Reshaping a minibinder against a CheY-like response regulator

The target was a response regulator with CheY-like receiver, AAA-type ATPase and DNA-binding domains; the sequence used appears to cover the receiver alone.

Target: MRILVVEDDPLIREFVVEALREAGYEVIHASNGEDALAWFGRRVADVLVTDIRLPGAIDGWQIAERCREQDPELPVIYATGFSPVAPRPVAGSVFLRKPFPPEEVVRAVNAVGRERHSSP

Starting 82-residue binder: SRIIKILAEFLRFILRHPDFDENALSPKARESYQFFKTILFEYFKNDPERRKAIIYYAKEGPEDPELAKLFKESGLDQLLNQ

Here is the predicted structure of the unmutated complex.
């Protein structure tokens, strides 16, 4: 299962990526929304884990919305530090509040990945 | 574990900068600092094996130049340049 992680802080990104890789996931990552959408357009991701506030013109809400246009049932986890003033989460998404220990991000991804399974 | 090494690099910074004032960090760097501070001192406080490994690597382990670059890129070294 391949996870796309979008996080602009290099240390937090490494922490999340390594927590998921140690759990056996393939992880691709981006530091901004433009690169995240370029990755998603080239390669299928099974789960999106994204911060909401990102540098540049594209935030986490937009990343999730754009990815859902290509994969309408894509599981989305918003990994964020604050409740945003105008939240617009995609349907069925999950919030993961920063800070979180490595086990918590792994559990969140495990839960949404199992719920997405349709058939062998 | 790469997680242990990340936390060890964070702890190494704290040990080397006892006068560090987190309020002097930019808001972005302070968020990174508070994230790892909470992991180390709150979530891992009851995990003696992880804590022991983190302390060992912070004091005795080799520096990881790639992690040191990420630490700098997160802005946590801003006070070192004064």
């Amino acid at each position: 299962m391949r996870i796309l992680v979008v996080e602009d802080d290099p240390l937090i990104r490494e922490f999340v990526v390594e927590a998921l890789r140690e759990a056996g996931y393939e992880v691709i990552h981006a530091s901004n929304g433009e690169d995240a959408l370029a990755w998603f357009g080239r390669r299928v991701a099974d789960v999106l884990v994204t911060d909401i506030r990102l540098p540049g013109a594209i935030d986490g809400w937009q990343i999730a919305e754009r990815c859902r246009e290509q994969d309408p049932e894509l599981p989305v986890i918003y990994a964020t530090g604050f409740s945003p003033v105008a939240p617009r989460p995609v349907a069925g998404s999950v919030f993961l509040r920063k800070p979180f220990p490595p086990e918590e991000v792994v559990r969140a991804v495990n839960a949404v990945g199992r719920e997405r399974h349709s058939s062998p | 574990s790469r997680i242990i090494k990340i936390l060890a690099e964070f702890l190494r910074f704290i040990l080397r900068h006892p006068d560090f004032d987190e309020n002097a960090l930019s808001p972005k760097a302070r968020e990174s600092y508070q994230f790892f501070k909470t992991i180390l001192f709150e979530y891992f406080k009851n995990d003696p094996e992880r804590r022991k490994a983190i302390i060992y690597y912070a004091k005795e382990g080799p520096e990881d130049p790639e992690l040191a670059k990420l630490f700098k890129e997160s802005g946590l070294d801003q006070l070192l340049n004064q």

The binder's first two helices lay over a greasy target patch formed by Leu11, Ile12, Phe15 and the Pro99-Phe100 loop, with its fourth helix beside target Pro10. Polar binder side chains met the acidic rim, including target Asp8, Asp9, Glu14, Glu22 and Glu103. All structures and binding effects here were computed, and none was observed experimentally. Each design was compared with the reference, meaning the best one up to that point.

Design 1. With R2N, F35I, E73M and S74N, the predicted effect was strongly negative. No reliable pose emerged, so only the old contacts offered clues. Binder Phe35 had reached from target Ile12 and Phe15 to the Lys98-Phe100 loop, a span isoleucine may not cover. The binder also gave up Arg2, which had paired with target Glu14.

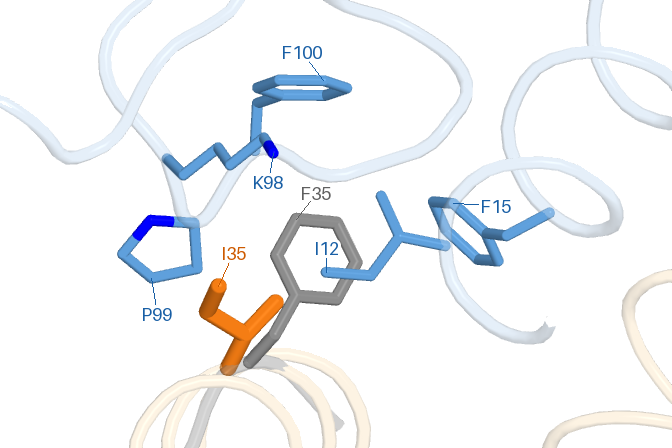
F35I by target Ile12, Phe15 and Phe100, with the old side chain gray, the new one orange and target residues blue. Dashes in these pictures mark polar contacts in a single prediction; the description keeps to bonds found in a majority of the models.

Design 2. The combination L7M, F35L, F36I and R50E was predicted to bind much worse, and its placement was uncertain. Two binder rings that had covered target Ile12 and Phe15 became smaller aliphatic groups. An acid also replaced the partner of target Glu103, inviting repulsion.

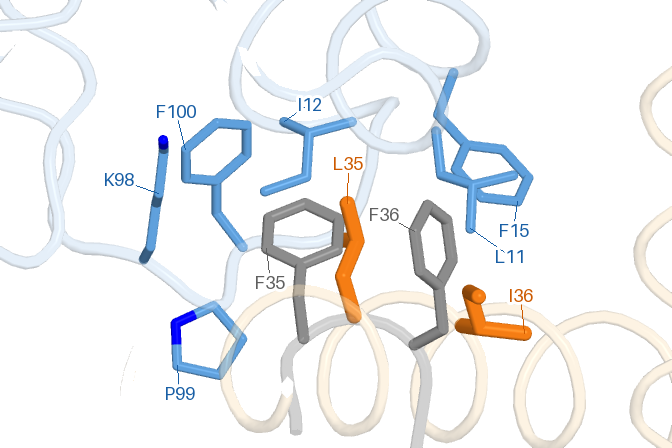
F35L and F36I with target Leu11, Ile12, Phe15 and Phe100.

Design 3. S32H, F35W, I39Y and R50K came out far behind in the prediction. Binder Trp35 additionally reached target Val16, and Tyr39 hydrogen-bonded to the backbone of target Phe15. However, binder Lys28 and Lys50 switched acidic partners, and Tyr43 lost its bond to the target's Pro99 backbone. The added bulk may have disturbed the fit despite making new contacts.

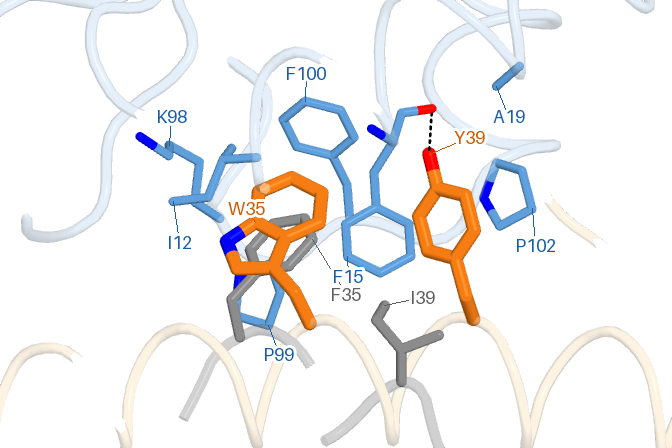
F35W and I39Y among target Ile12, Phe15, Phe100 and Pro102.

Design 4. Together, K28R and S32Y were expected to hurt. Binder Arg28 preserved the salt bridge to target Asp8, while Tyr32 leaned on target Asp9 and Ile12 without serine's hydrogen bond to Asp9. That made position 32 the likelier culprit, though neither swap was tried alone.

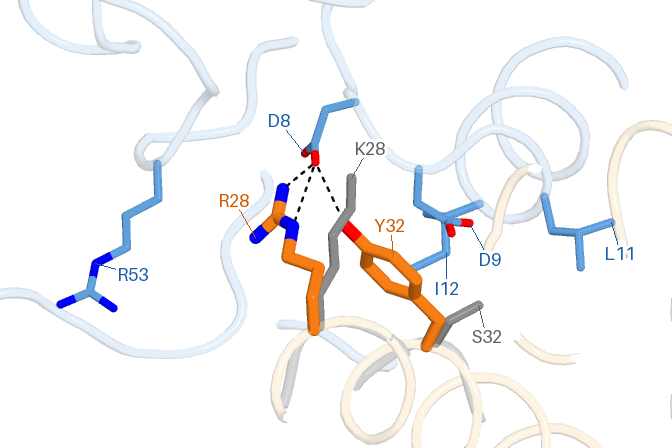
S32Y and K28R near target Asp8, Asp9 and Ile12.

Design 5. The pair I3V and F71I was predicted to stabilize the complex. Binder Val3 kept isoleucine's contacts with target Phe15, Glu18 and Ala19, added Glu22 and Pro102, and bonded to Glu22 through its backbone. Binder Ile71 rested against target Leu11, which phenylalanine had only grazed. Smaller side chains perhaps allowed closer seating. This became the reference.

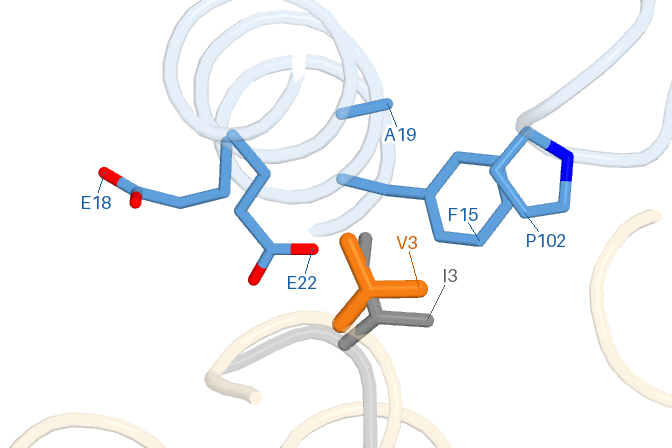
I3V beside target Phe15, Glu18, Ala19, Glu22 and Pro102.

Design 6. For S32N, F36K, R50Q and E73A, the prediction was much weaker binding. Binder Lys36 formed a salt bridge with target Asp9, but left Phe15 and brought a charge against Leu11 and Ile12, where burying it would probably be costly. Binder Asn32 lost the hydrogen bond to target Asp9, and positions 50 and 73 disengaged.

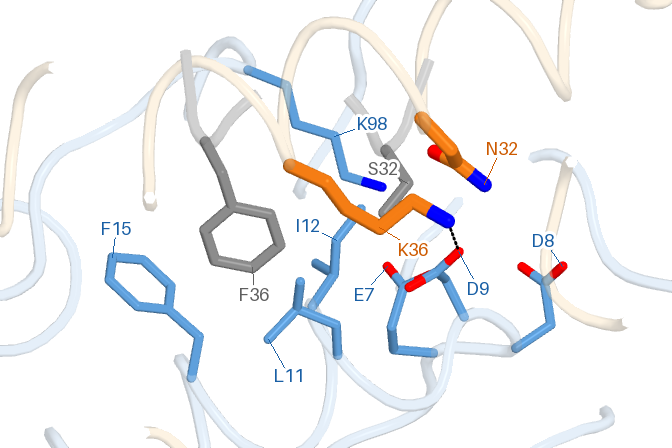
F36K and S32N by target Asp9, Leu11, Ile12 and Phe15.

Design 7. L7M, R50T, L67H and L70E were expected to hurt badly. Binder Leu70 had lain against target Glu14; glutamate there made no lasting contact, plausibly because the two acids repelled. Binder Thr50 dropped the bridge to target Glu103, and Tyr43 moved away from target Pro99 and Pro101.

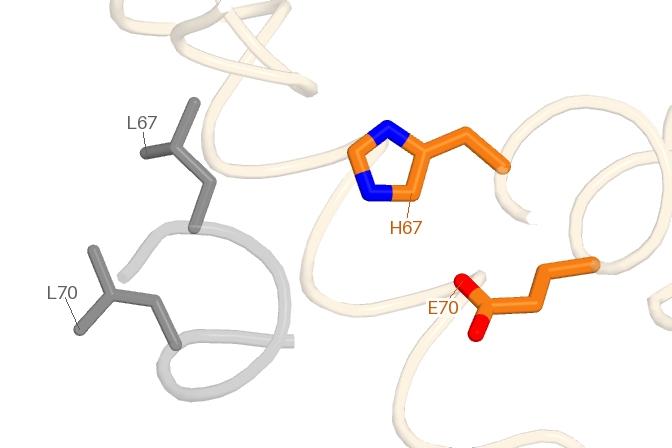
L70E and L67H, with the old binder overlaid on the new pose and no target residue near enough to draw.

Design 8. Carrying I14L, F36H, F44L and E66F, this one came out ahead in the prediction. Binder Phe66 gained contact with target Glu14, and removing an acid near that glutamate may have helped. Binder His36 still covered target Leu11 and Ile12, though no longer Phe15. On the binder, Leu44 let go of target Pro102, Leu14 stayed off the interface, and Tyr43 traded its hydrogen bond from target Pro99 to Glu103. The credit could not be divided, and all four swaps joined the reference.

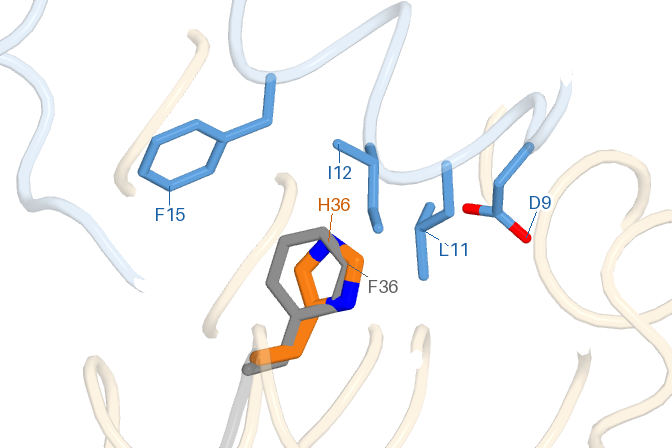
F36H next to target Asp9, Leu11, Ile12 and Phe15.

Design 9. F35Y, H36L, T38M and I39L were predicted to destabilize the complex severely. Binder Tyr35 bonded to the backbone of target Phe100 but lost Lys98, while Leu39 slid from the target's Pro99 and Phe100 toward Pro102. Binder Ser1 also released target Glu22. Even these mostly conservative swaps seemed to upset the fit along the loop.

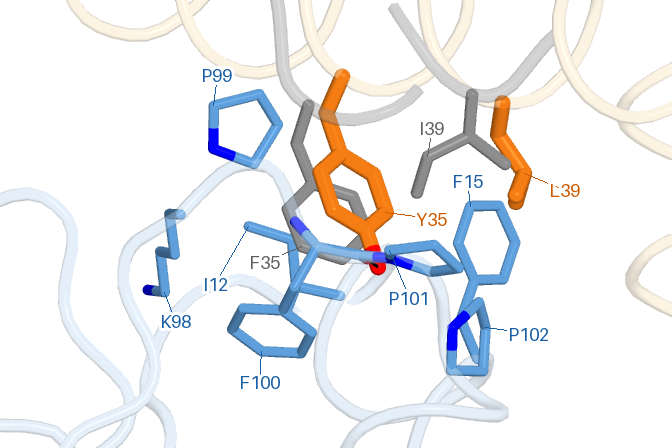
F35Y and I39L against target Phe15 and the Lys98-Pro102 stretch.

Design 10. The predicted effect of F35H, L67M, L70I and S74A was heavily negative. Binder His35 also bonded to the target's Phe100 backbone, but no longer reached Phe15. Binder Ala74, lacking a hydroxyl, forfeited hydrogen bonds to target Asp9 and the Leu11 backbone, and Ile70 moved from target Pro10 and Glu14 to Leu11. The center and edge probably both suffered.

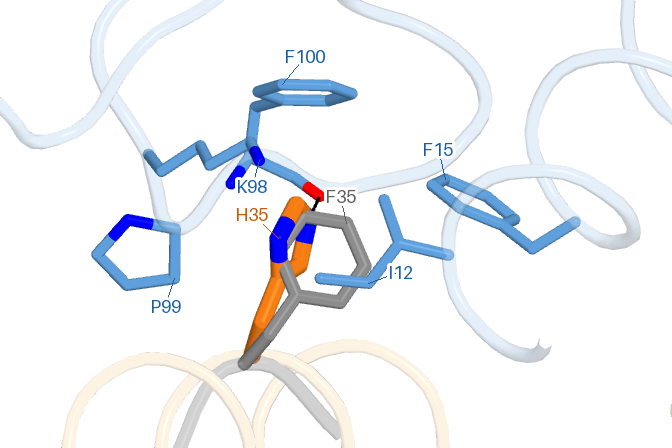
F35H with target Ile12, Phe15, Lys98, Pro99 and Phe100.

Design 11. With S1A, R2K, F35A and R50S, the binder was predicted to bind far worse. It could not be placed with confidence. Alanine would leave the space of binder Phe35 largely empty, a plausible cause, although the binder's polar links to target Glu22 and Glu103 were stripped away too.

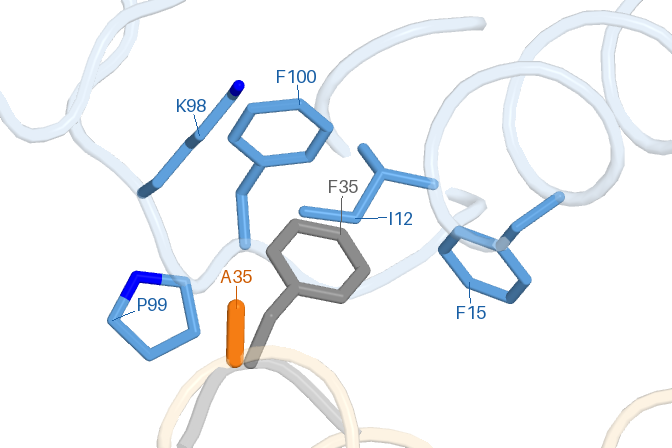
F35A amid target Ile12, Phe15 and the Lys98-Phe100 loop.

Design 12. S1D, R2V, S32T and L70I finished far behind in the prediction. Binder Asp1 set a negative charge beside target Glu22, replacing a hydrogen bond, and Val2 could not pair with target Glu14. Binder Thr32 and Ile70 kept their old contacts and added target Leu11, so charge mismatch at the N-terminus was the most visible problem.

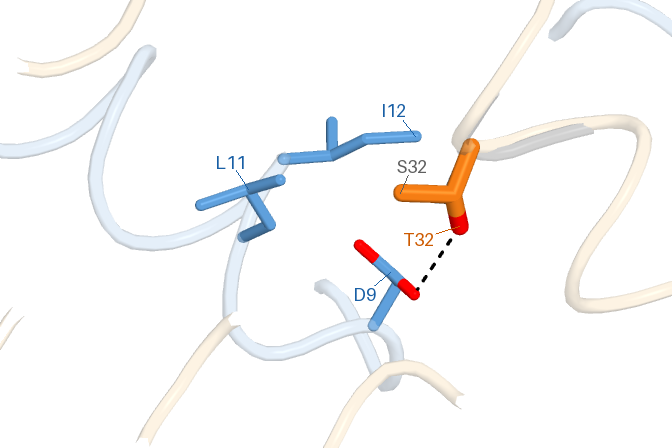
S32T near target Asp9, Leu11 and Ile12.

Design 13. The set S1G, E31N, Y43F and L70R was expected to hurt greatly. Binder Arg70 gained a salt bridge to target Glu14, but binder Phe66 lost that same residue and Ile6 lost target Leu11, suggesting crowding. The other swaps removed the binder's polar bonds to target Glu22, Lys98 and Glu103.

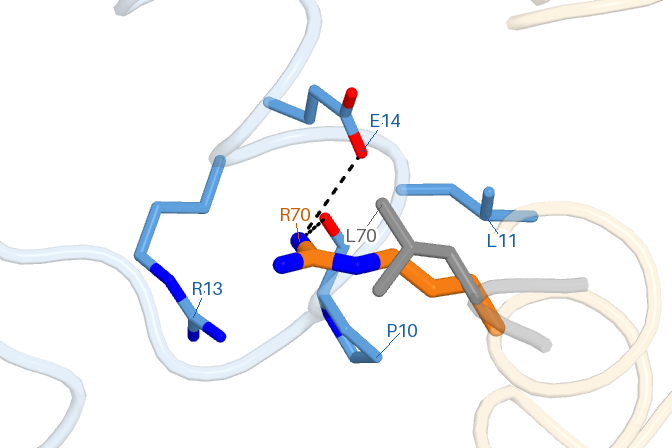
L70R beside target Pro10, Leu11, Arg13 and Glu14.

Design 14. K45E with R50K left predicted binding about unchanged. Binder position 45 had no stable target contact either way, and Lys50 lost arginine's salt bridge to target Glu103. That bridge therefore looked dispensable, and its loss probably did not explain the earlier setbacks involving position 50. Neither swap was kept.

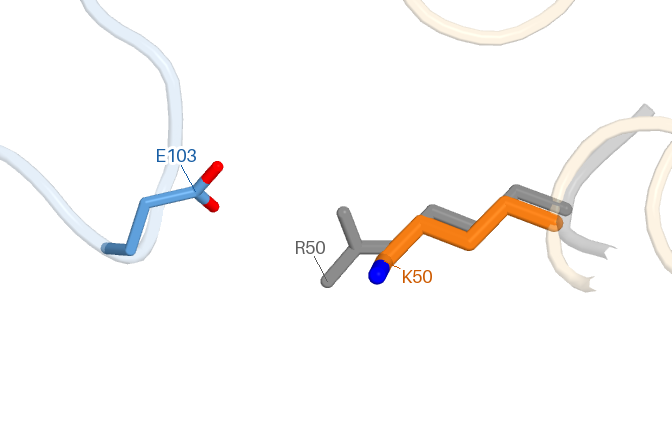
R50K and target Glu103.

Design 15. S32T and I39T were predicted to destabilize the complex substantially. The pose shifted. Binder Thr32 still bonded to target Asp9, but the smaller, more polar Thr39 left target Pro99 and Phe100 for Pro102 while keeping Phe15. Lost hydrophobic packing was a reasonable explanation, though the extra methyl at position 32 could also have contributed.

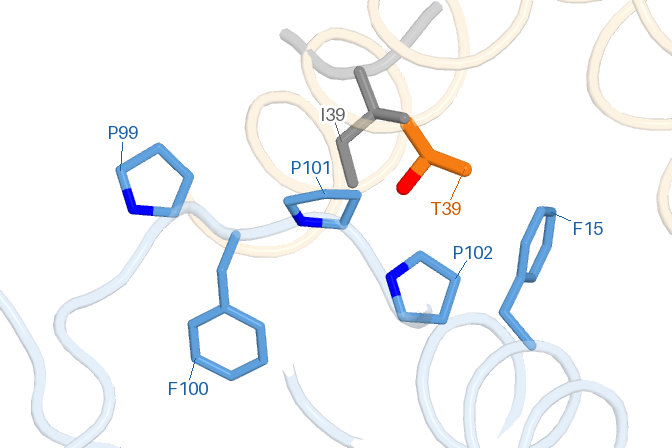
I39T by target Phe15, Pro99, Phe100 and Pro102.

Design 16. For S1R, I6R, E31Q and S32A, the predicted effect was sharply negative, with no trustworthy pose. Binder Ile6 had sat on target Leu11, Glu14 and Phe15, a mostly greasy spot likely to suit arginine poorly. The binder also lost the groups that had bonded to target Lys98 and Asp9.

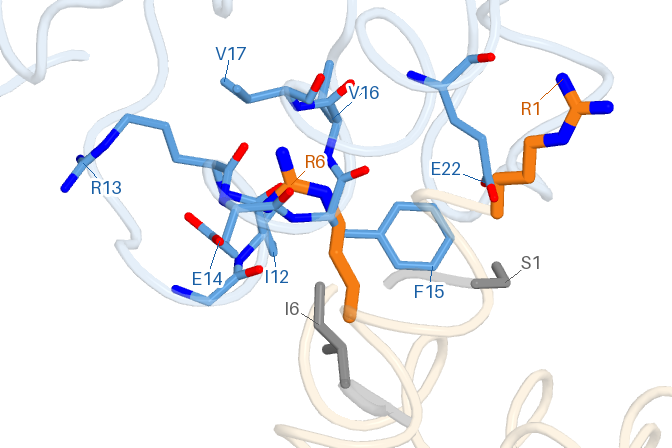
I6R and S1R overlaid on the reference pose, near target Leu11, Glu14, Phe15 and Glu22.

The best overall was design 8, which carried I3V, I14L, F36H, F44L, E66F and F71I. It had a confidently modelled interface and was predicted to bind better than the start.

Final binder: SRVIKILAEFLRFLLRHPDFDENALSPKARESYQFHKTILFEYLKNDPERRKAIIYYAKEGPEDPFLAKLIKESGLDQLLNQ

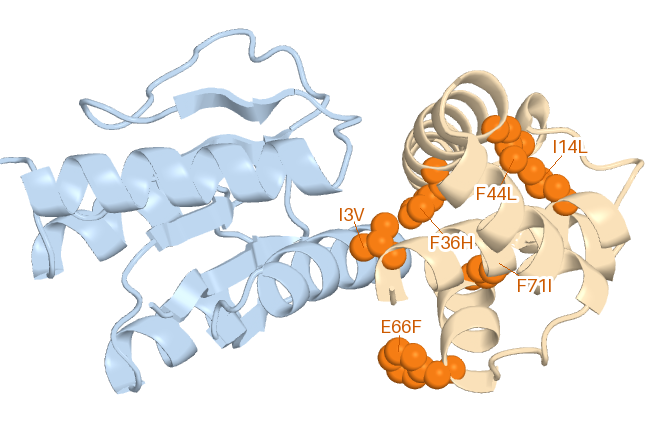
The final complex, with the target pale blue, the binder pale orange and side chains changed from the start as orange spheres.

Since swaps always came in groups, preferences at single positions remained inferences. The predictions favored a closely fitted hydrophobic center: binder Phe35 and Ile39 between target Phe15 and the Pro99-Phe100 loop, flanked by Val3, Ile6 and a ring at position 36. Every design that replaced binder Phe35, Ile39, Ser32 or Leu70 fell behind. On the fourth helix, the predictions favored nonpolar Phe66, Leu70 and Ile71 against target Pro10, Leu11 and Glu14.

At the acidic rim, they favored small hydroxyls and positive charges: binder Ser32 and Ser74 at target Asp9, Ser1 at Glu22, Lys28 at Asp8 and Arg2 at Glu14. The bridge from binder Arg50 appeared optional. The predictions argued against acids facing target Glu14 or Glu22, charges on the greasy patch, and resizing the central side chains, even when doing so added a contact.